# Recognition of NrdI by a helical minibinder

A phenylalanine sits near the end of the chain of bacterial NrdI, on a helix that also carries valine, leucine and charged side chains. This helix, with neighboring helices, loops and a strand, forms the site addressed by a 67-residue minibinder. All structures here are computer models, and all effects on binding are predicted from them rather than measured.

Target sequence: MTTLTVEDRATTADPADAGSAEGPVTDASLIYFSSVSDNTHRFVEKLGVRAARMPLLTKEPTLRAAQPYVLVLPTYGGITGQGAVPRQVVKFLNNQQNRSLLRGVIGAGNTNFGETYCLAADIVAAKCNVPVLYRFEVMGTSEDVDRVTRGLEEFWT

Starting binder: QDFDWDRNSYLGMSPEELEELLREAEEAGELEPKYSPEEIRAIAAKRGMPPEIVAAALRFVRAVLSQ

Predicted structure:
């Protein structure tokens, strides 16, 4: 009847801990989507803050937020604005827990879109009733990085 | 209820609206005092948004504009 180690204490608890097929949990206060271009990803990396990237493929389980967060997202759809919100972001925000923890959005855009510049951030902000905090082009400037870093520090105080 | 991406229930606040709120406070000579809790609640009620989110957004934009 000899058992080894600490795991026996843990395994008498909840079998629901075993092998959930749901997506990963994150406690990051910054969550983002970035396409294969990596433009938004490069911006977020420059911030130097802990952040979680949504899965690229929609067939993969989406992230499950565990703490209040700000969302960074690009806009799709070009000049027409059709399908402006990336499908990965739609899937993420269709989860009620993820929606309930959203506190603001930051738009990554391209001014060549004209009137649809950062439209995805506007749509998410309206649907989720949160502010649009900032907008930047492509991978952002160093000034954008400085501003967003300072802004996020103050947002969470 | 299911989230409906095709309808808007409320309009969010934009960076431009947040900047204007801060500018109005500056013109009134209230730059040193932050918005009072009552002022934050009034702004939030007008937008249908939680007061703590409005306060956080104003802090964000203030930090952005302070340089």
């Amino acid at each position: 009847m000899t058992t080894l180690t600490v795991e026996d204490r843990a395994t008498t608890a909840d079998p629901a801990d075993a092998g959930s097929a749901e997506g990963p949990v994150t406690d990051a206060s910054l969550i983002y989507f970035s396409s294969v271009s990596d433009n938004t990803h490069r911006f977020v990396e420059k911030l130097g803050v802990r952040a979680a990237r949504m899965p690229l493929l929609t067939k993969e389980p989406t992230l499950r937020a565990a703490q209040p967060y700000v969302l960074v997202l690009p806009t799709y759809g070009g000049i027409t604005g059709q399908g402006a919100v990336p499908r990965q972001v739609v899937k993420f925000l269709n989860n009620q827990q993820n929606r309930s923890l959203l506190r603001g959005v930051i738009g990554a855009g391209n001014t060549n879109f004209g009137e649809t510049y950062c439209l995805a951030a506007d749509i998410v902000a309206a649907k989720c009733n949160v502010p649009v905090l900032y907008r930047f082009e492509v991978m952002g400037t160093s000034e954008d990085v400085d501003r967003v870093t300072r802004g996020l520090e103050e947002f969470w105080t | 209820q299911d989230f409906d991406w095709d309808r808007n229930s409320y309009l969010g606040m934009s960076p431009e609206e947040l900047e204007e709120l801060l500018r109005e406070a500056e013109e009134a000579g209230e730059l040193e005092p932050k918005y009072s809790p009552e002022e934050i609640r009034a702004i939030a009620a007008k937008r249908g948004m939680p007061p703590e989110i409005v306060a956080a957004a104003l802090r964000f934009v203030r930090a952005v504009l302070s340089q």

Each variant is compared with the baseline, the best design up to that point. Substitutions are always in the binder.

## Phe3 to Tyr, Phe60 to Arg

Following these substitutions, the binder is predicted to bind far more weakly. No reliable pose emerges. In the baseline, loop residue Phe3 lies against target Arg99 and Lys127, while Phe60, on the third helix, fills a hydrophobic pocket that includes target Leu133, Tyr134, Val148 and Phe155. A charge is probably costly there.

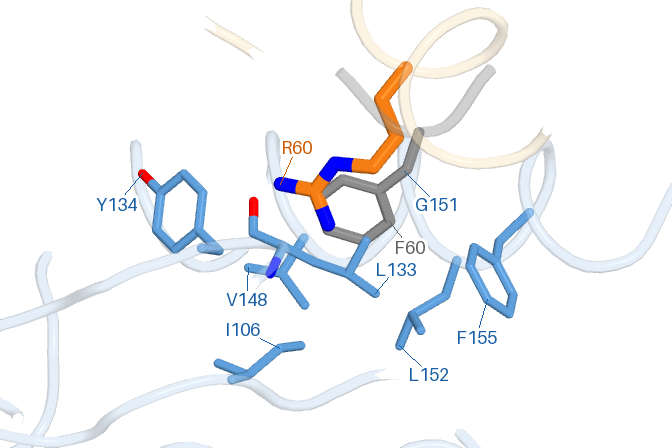
Phe60 (old side chain, gray) to Arg (new, orange), overlaid on the earlier pose, with target residues including Leu133 and Phe155 in blue. The close-ups each come from a single predicted structure, whose polar contacts are dashed; a bond that most other predictions lack is treated as absent in the text.

## Ala56 to Leu, Arg59 to Lys

When this third-helix pair is applied, binding should weaken sharply. The model finds no dependable placement. Ala56 originally rests on target Phe155, and Arg59 hydrogen-bonds to Thr157 and the backbone of Glu154 and Phe155. Leucine may crowd the ring, and lysine offers fewer hydrogen-bond donors.

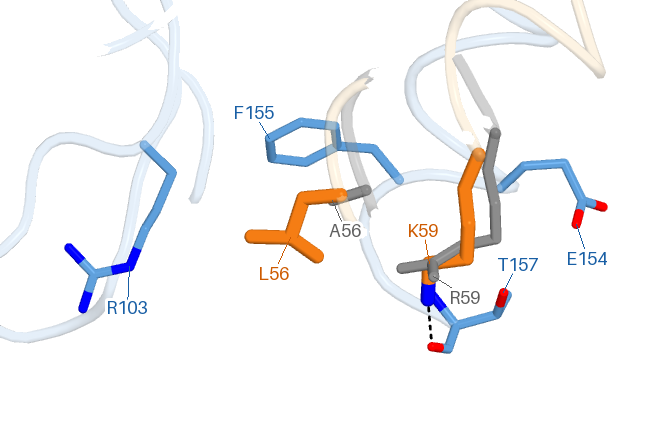
Ala56 to Leu and Arg59 to Lys, near target Glu154, Phe155 and Thr157.

## Phe3 to Tyr, Glu38 to Asp, Gly48 to Pro, Val64 to Ile

This set is a large predicted loss for binding. The pose changes, with Tyr3 now meeting target Phe33 and Tyr76. Pro48 lacks glycine's backbone hydrogen bond to target Asn129. Ile64 keeps valine's partners, and position 38 stays clear of the interface.

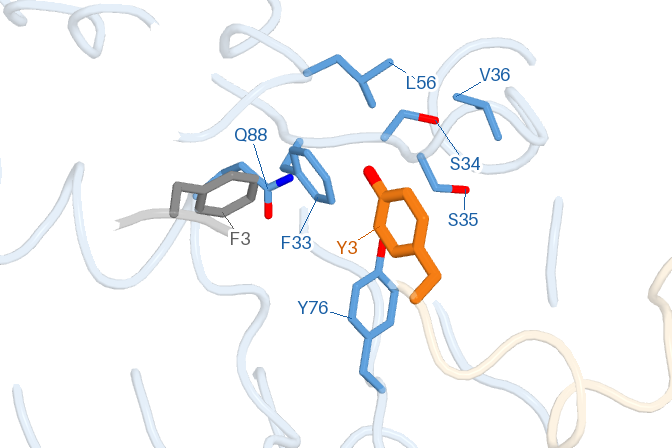
Phe3 to Tyr near target Phe33 and Tyr76, with the old binder overlaid on the new pose.

## Tyr10 to His, Lys34 to Phe, Met49 to Ile

With these loop substitutions, the binder is expected to bind more strongly. Ile49 packs against target Asn129 and Val130, where methionine met Val130 and Pro131, though the Gly48 hydrogen bond disappears. His10, like tyrosine, only grazes target Ala126, and Phe34 makes no lasting contact. These contacts do not clearly explain the gain. All three are carried forward.

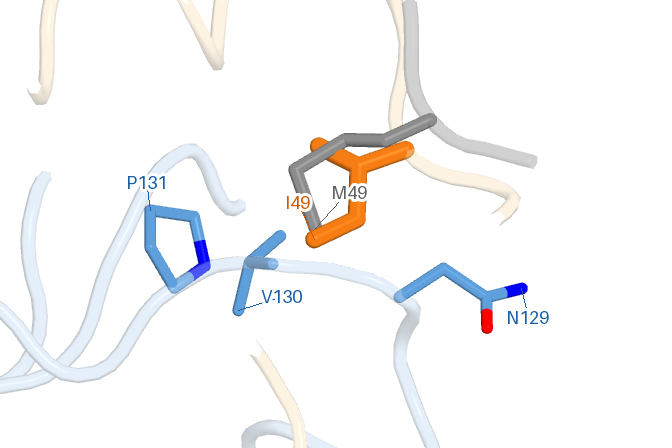
Met49 to Ile beside target Asn129, Val130 and Pro131.

## Ser14 to Leu, Gly48 to Leu, Val64 to Trp

Once these are introduced, binding should become much weaker. Trp64 adds contact with target Arg150 and a hydrogen bond to the Arg147 backbone, while the two loop leucines offer little. The pose shifts, however, and binder Met13 loses its backbone pairing with target Val132. The bulky indole may gain local contacts at the expense of distant ones.

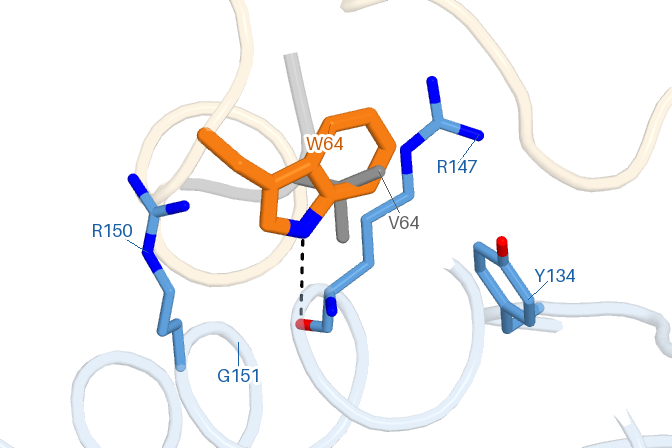
Val64 to Trp among target Tyr134, Arg147 and Arg150.

## Ser14 to Ile, Leu18 to Phe, Phe60 to Thr, Ala63 to Arg

Together these are a major loss for predicted binding. No pose is well defined. Positions 14 and 18 are peripheral in the baseline, so the others are likelier causes: threonine cannot fill the Phe60 pocket, and Arg63 puts a positive charge where alanine touched target Arg150.

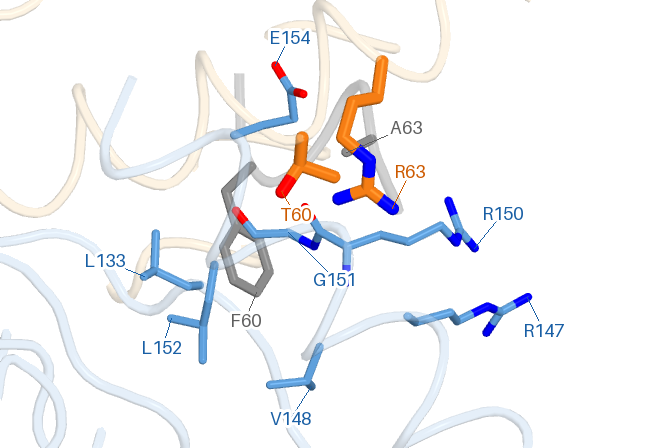
Phe60 to Thr and Ala63 to Arg, overlaid on the earlier pose near target Val148, Arg150 and Leu152.

## Met13 to Tyr, Leu18 to Arg, Ile53 to His

After these changes, the binder is predicted to hold the target far less well. Its placement becomes uncertain. Leu18 only brushes the target in the baseline, but Met13 and third-helix Ile53 both cover target Pro131. Rings with polar groups may suit that nonpolar surface less than aliphatic chains do.

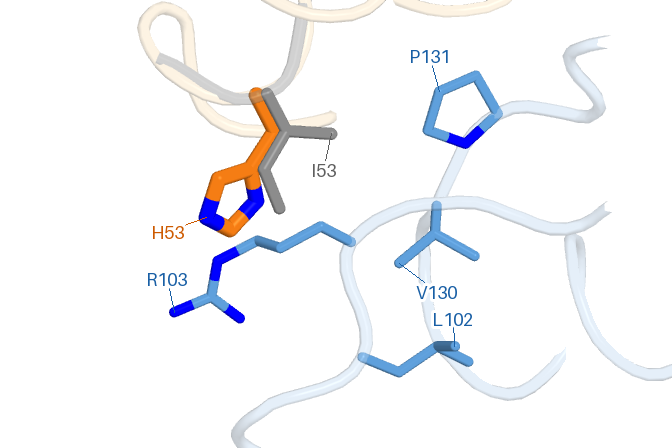
Ile53 to His near target Arg103 and Pro131.

## Leu11 to Ala, Phe60 to Val

When both side chains are shortened, modelled binding falls steeply. No convincing complex forms. Alanine trims the loop side chain that lay on target Asp122. Valine keeps position 60 hydrophobic, which suggests the pocket also needs volume, although the two effects cannot be separated.

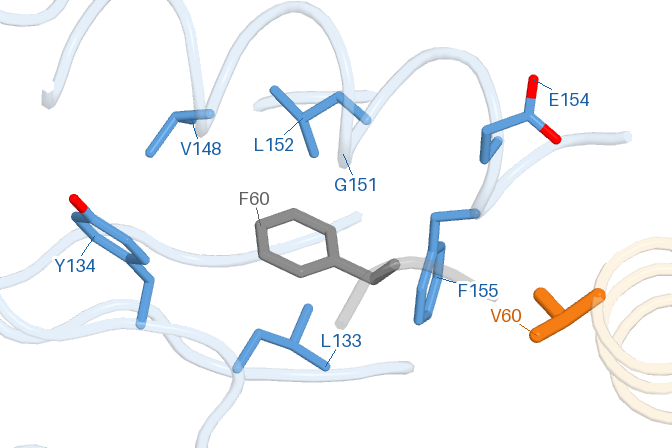
Phe60 to Val, overlaid on the earlier pose among target Leu133, Val148 and Phe155.

## Pro15 to Gly, Arg59 to Phe

This pair is a severe computed loss for binding. The pose is unresolved. Pro15, on the first helix, normally packs along target Val132, Leu133 and Tyr134, which glycine has no side chain to cover. Phenylalanine cannot supply Arg59's hydrogen bonds to the target backbone.

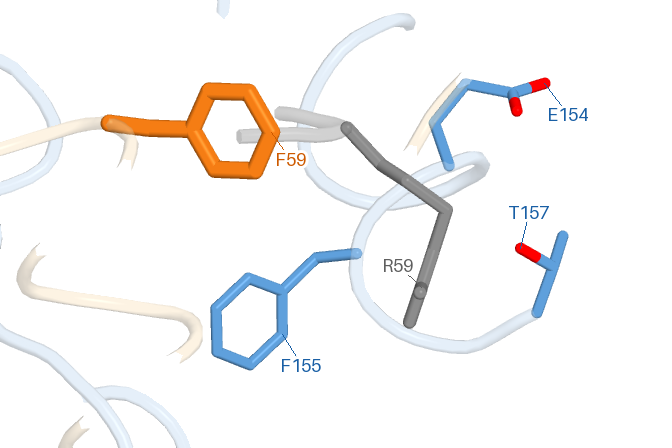
Arg59 to Phe, overlaid on the earlier pose beside target Glu154, Phe155 and Thr157.

## Phe60 to Arg, Val64 to Arg

With both arginines, the binder should bind much more weakly. Modelling yields no trustworthy pose. One charge replaces the ring in the hydrophobic pocket, and the other replaces a valine lying against target Tyr134 and Arg147. Charge burial and repulsion are both plausible.

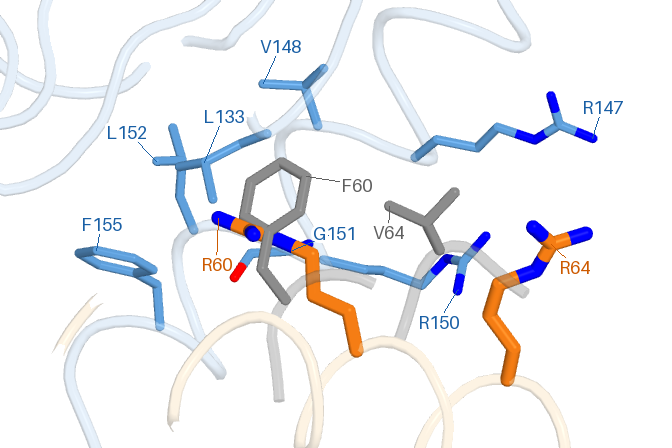
Phe60 to Arg and Val64 to Arg, overlaid on the earlier pose near target Arg147, Val148 and Phe155.

## Asp4 to Trp, Met13 to Phe, Ala57 to Val

When these are applied, predicted binding drops sharply. The binder finds no settled position. In the baseline, the Asp4 backbone hydrogen-bonds to target Lys127, while Met13 and Ala57 touch target Pro131. Each replacement is bulkier, so crowding may be responsible.

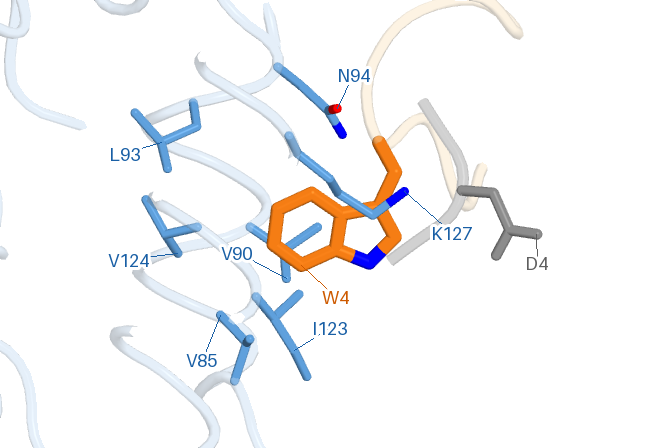
Asp4 to Trp near target Val90, Asn94 and Lys127.

## Asp6 to Gly, Arg7 to Leu, Ala25 to Arg, Ala63 to Ser

This combination is a predicted gain for binding. Gly6 forms a backbone hydrogen bond to target Lys127, perhaps helped by its flexibility, and Leu7 removes a positive charge from near that lysine. Neither Leu7 nor Arg25 contacts the target steadily. Ser63 keeps alanine's contact with target Glu154 but gives up Arg150. No single substitution can be credited, and all four enter the baseline.

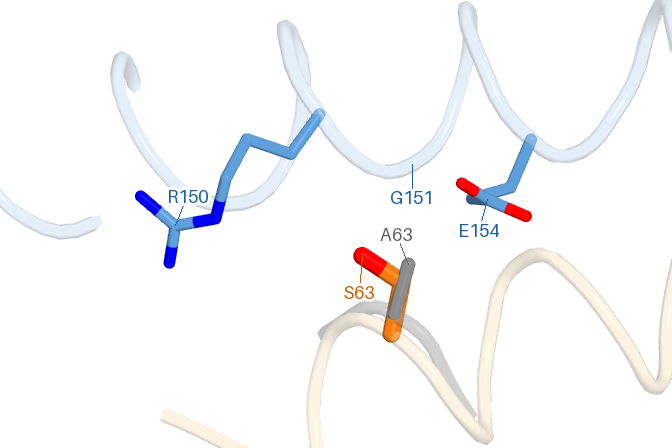
Ala63 to Ser beside target Arg150, Gly151 and Glu154.

## Pro15 to Phe, Ile53 to Asp

Following these substitutions, the binder is expected to bind far more weakly. Phe15 pairs its backbone with target Val132, and Asp53 makes a salt bridge to target Arg103. Yet position 53 leaves target Pro131, and binder Ile49 leaves Val130. The new polar bonds may not repay the lost nonpolar packing.

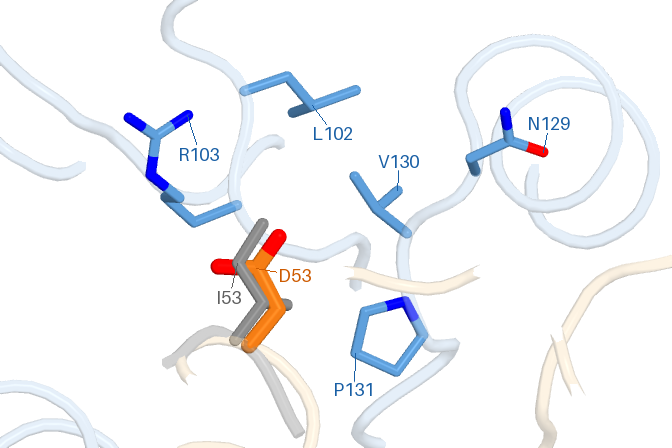
Ile53 to Asp near target Arg103, Val130 and Pro131.

## Val64 to Gln, Gln67 to Asn

With this C-terminal pair, binding should weaken. Gln64 hydrogen-bonds to the backbone of target Arg147 but lacks valine's packing on Tyr134, possibly a poor exchange. The shorter Asn67 loses glutamine's already faint contacts.

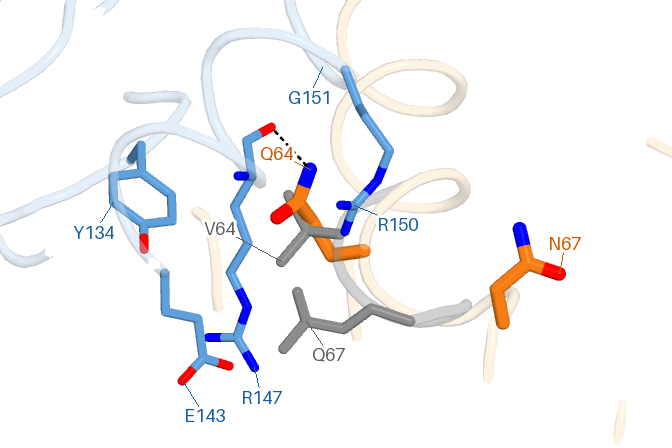
Val64 to Gln and Gln67 to Asn, near target Tyr134, Arg147 and Arg150.

## Gln1 to Tyr, Asn8 to Glu, Leu18 to Lys

These three are a modelled loss for binding. Tyr1 skims target Asn94, Glu8 has no steady partner, and Lys18 hydrogen-bonds to the target's Thr80 backbone. The pose shifts, trading contacts that include Met13's on target Pro131 for others around Ile123. The contacts alone do not reveal why the trade is unfavorable.

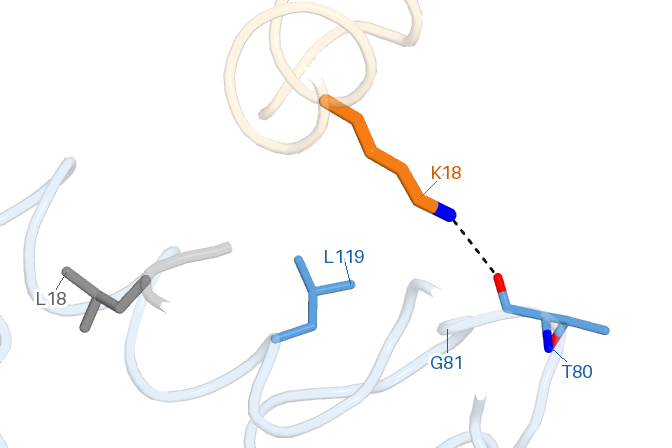
Leu18 to Lys near target Thr80 and Leu119, with the old binder overlaid on the new pose.

## Glu30 to Tyr, Glu32 to Gln

After these loop substitutions, the binder is predicted to bind more strongly. Neither glutamate had a steady partner. Tyr30 now lies across target Gly114, Glu115 and Tyr117, and Gln32 lightly touches target Arg135. The pose shifts: binder Trp5 leaves target Val90, while Leu11 settles against Val85, Val90 and Ile123. Added nonpolar packing and less negative charge near Glu115 may both help. Both substitutions are kept.

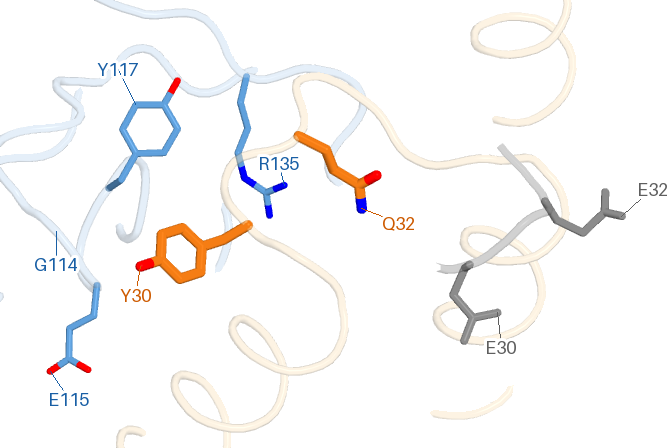
Glu30 to Tyr and Glu32 to Gln near target Glu115, Tyr117 and Arg135, with the old binder overlaid on the new pose.

## The resulting design

This last variant is the best overall, with a confidently modelled interface and far stronger predicted binding than the start. It carries Gly6, Leu7, His10, Arg25, Tyr30, Gln32, Phe34, Ile49 and Ser63.

Final binder: QDFDWGLNSHLGMSPEELEELLREREEAGYLQPFYSPEEIRAIAAKRGIPPEIVAAALRFVRSVLSQ

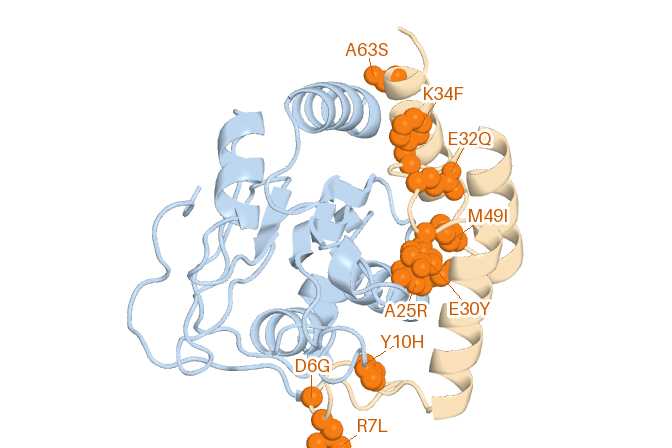
The final complex, with the target pale blue, the binder pale orange and side chains that differ from the start as orange spheres.

## What the predictions favor

Because the substitutions came in groups, these preferences are inferences. The models favor a large aromatic side chain at binder position 60, in the pocket beside target Phe155. Around it they favor a small Ala56, a compact Val64, alanine or serine at 63, and Arg59 bonding to the target backbone. Ile49, Ile53 and Ala57 give target Pro131 a close nonpolar cover.

In the final pose, hydrophobic Leu11, Met13, Leu18 and Leu21 cover the target helix bearing Leu119 and Ile123, and Trp5 lies against Lys127. Aromatic Tyr30 meets target Tyr117, and Phe34 meets Tyr134. Arg25 forms a salt bridge with target Asp122, though it also sits near the like charge of Arg135.

The predictions disfavor shrinking or charging position 60, replacing Arg59 or Pro15, enlarging 56, 57 or 64, and giving up nonpolar packing at 53 or 64 for a salt bridge or hydrogen bond.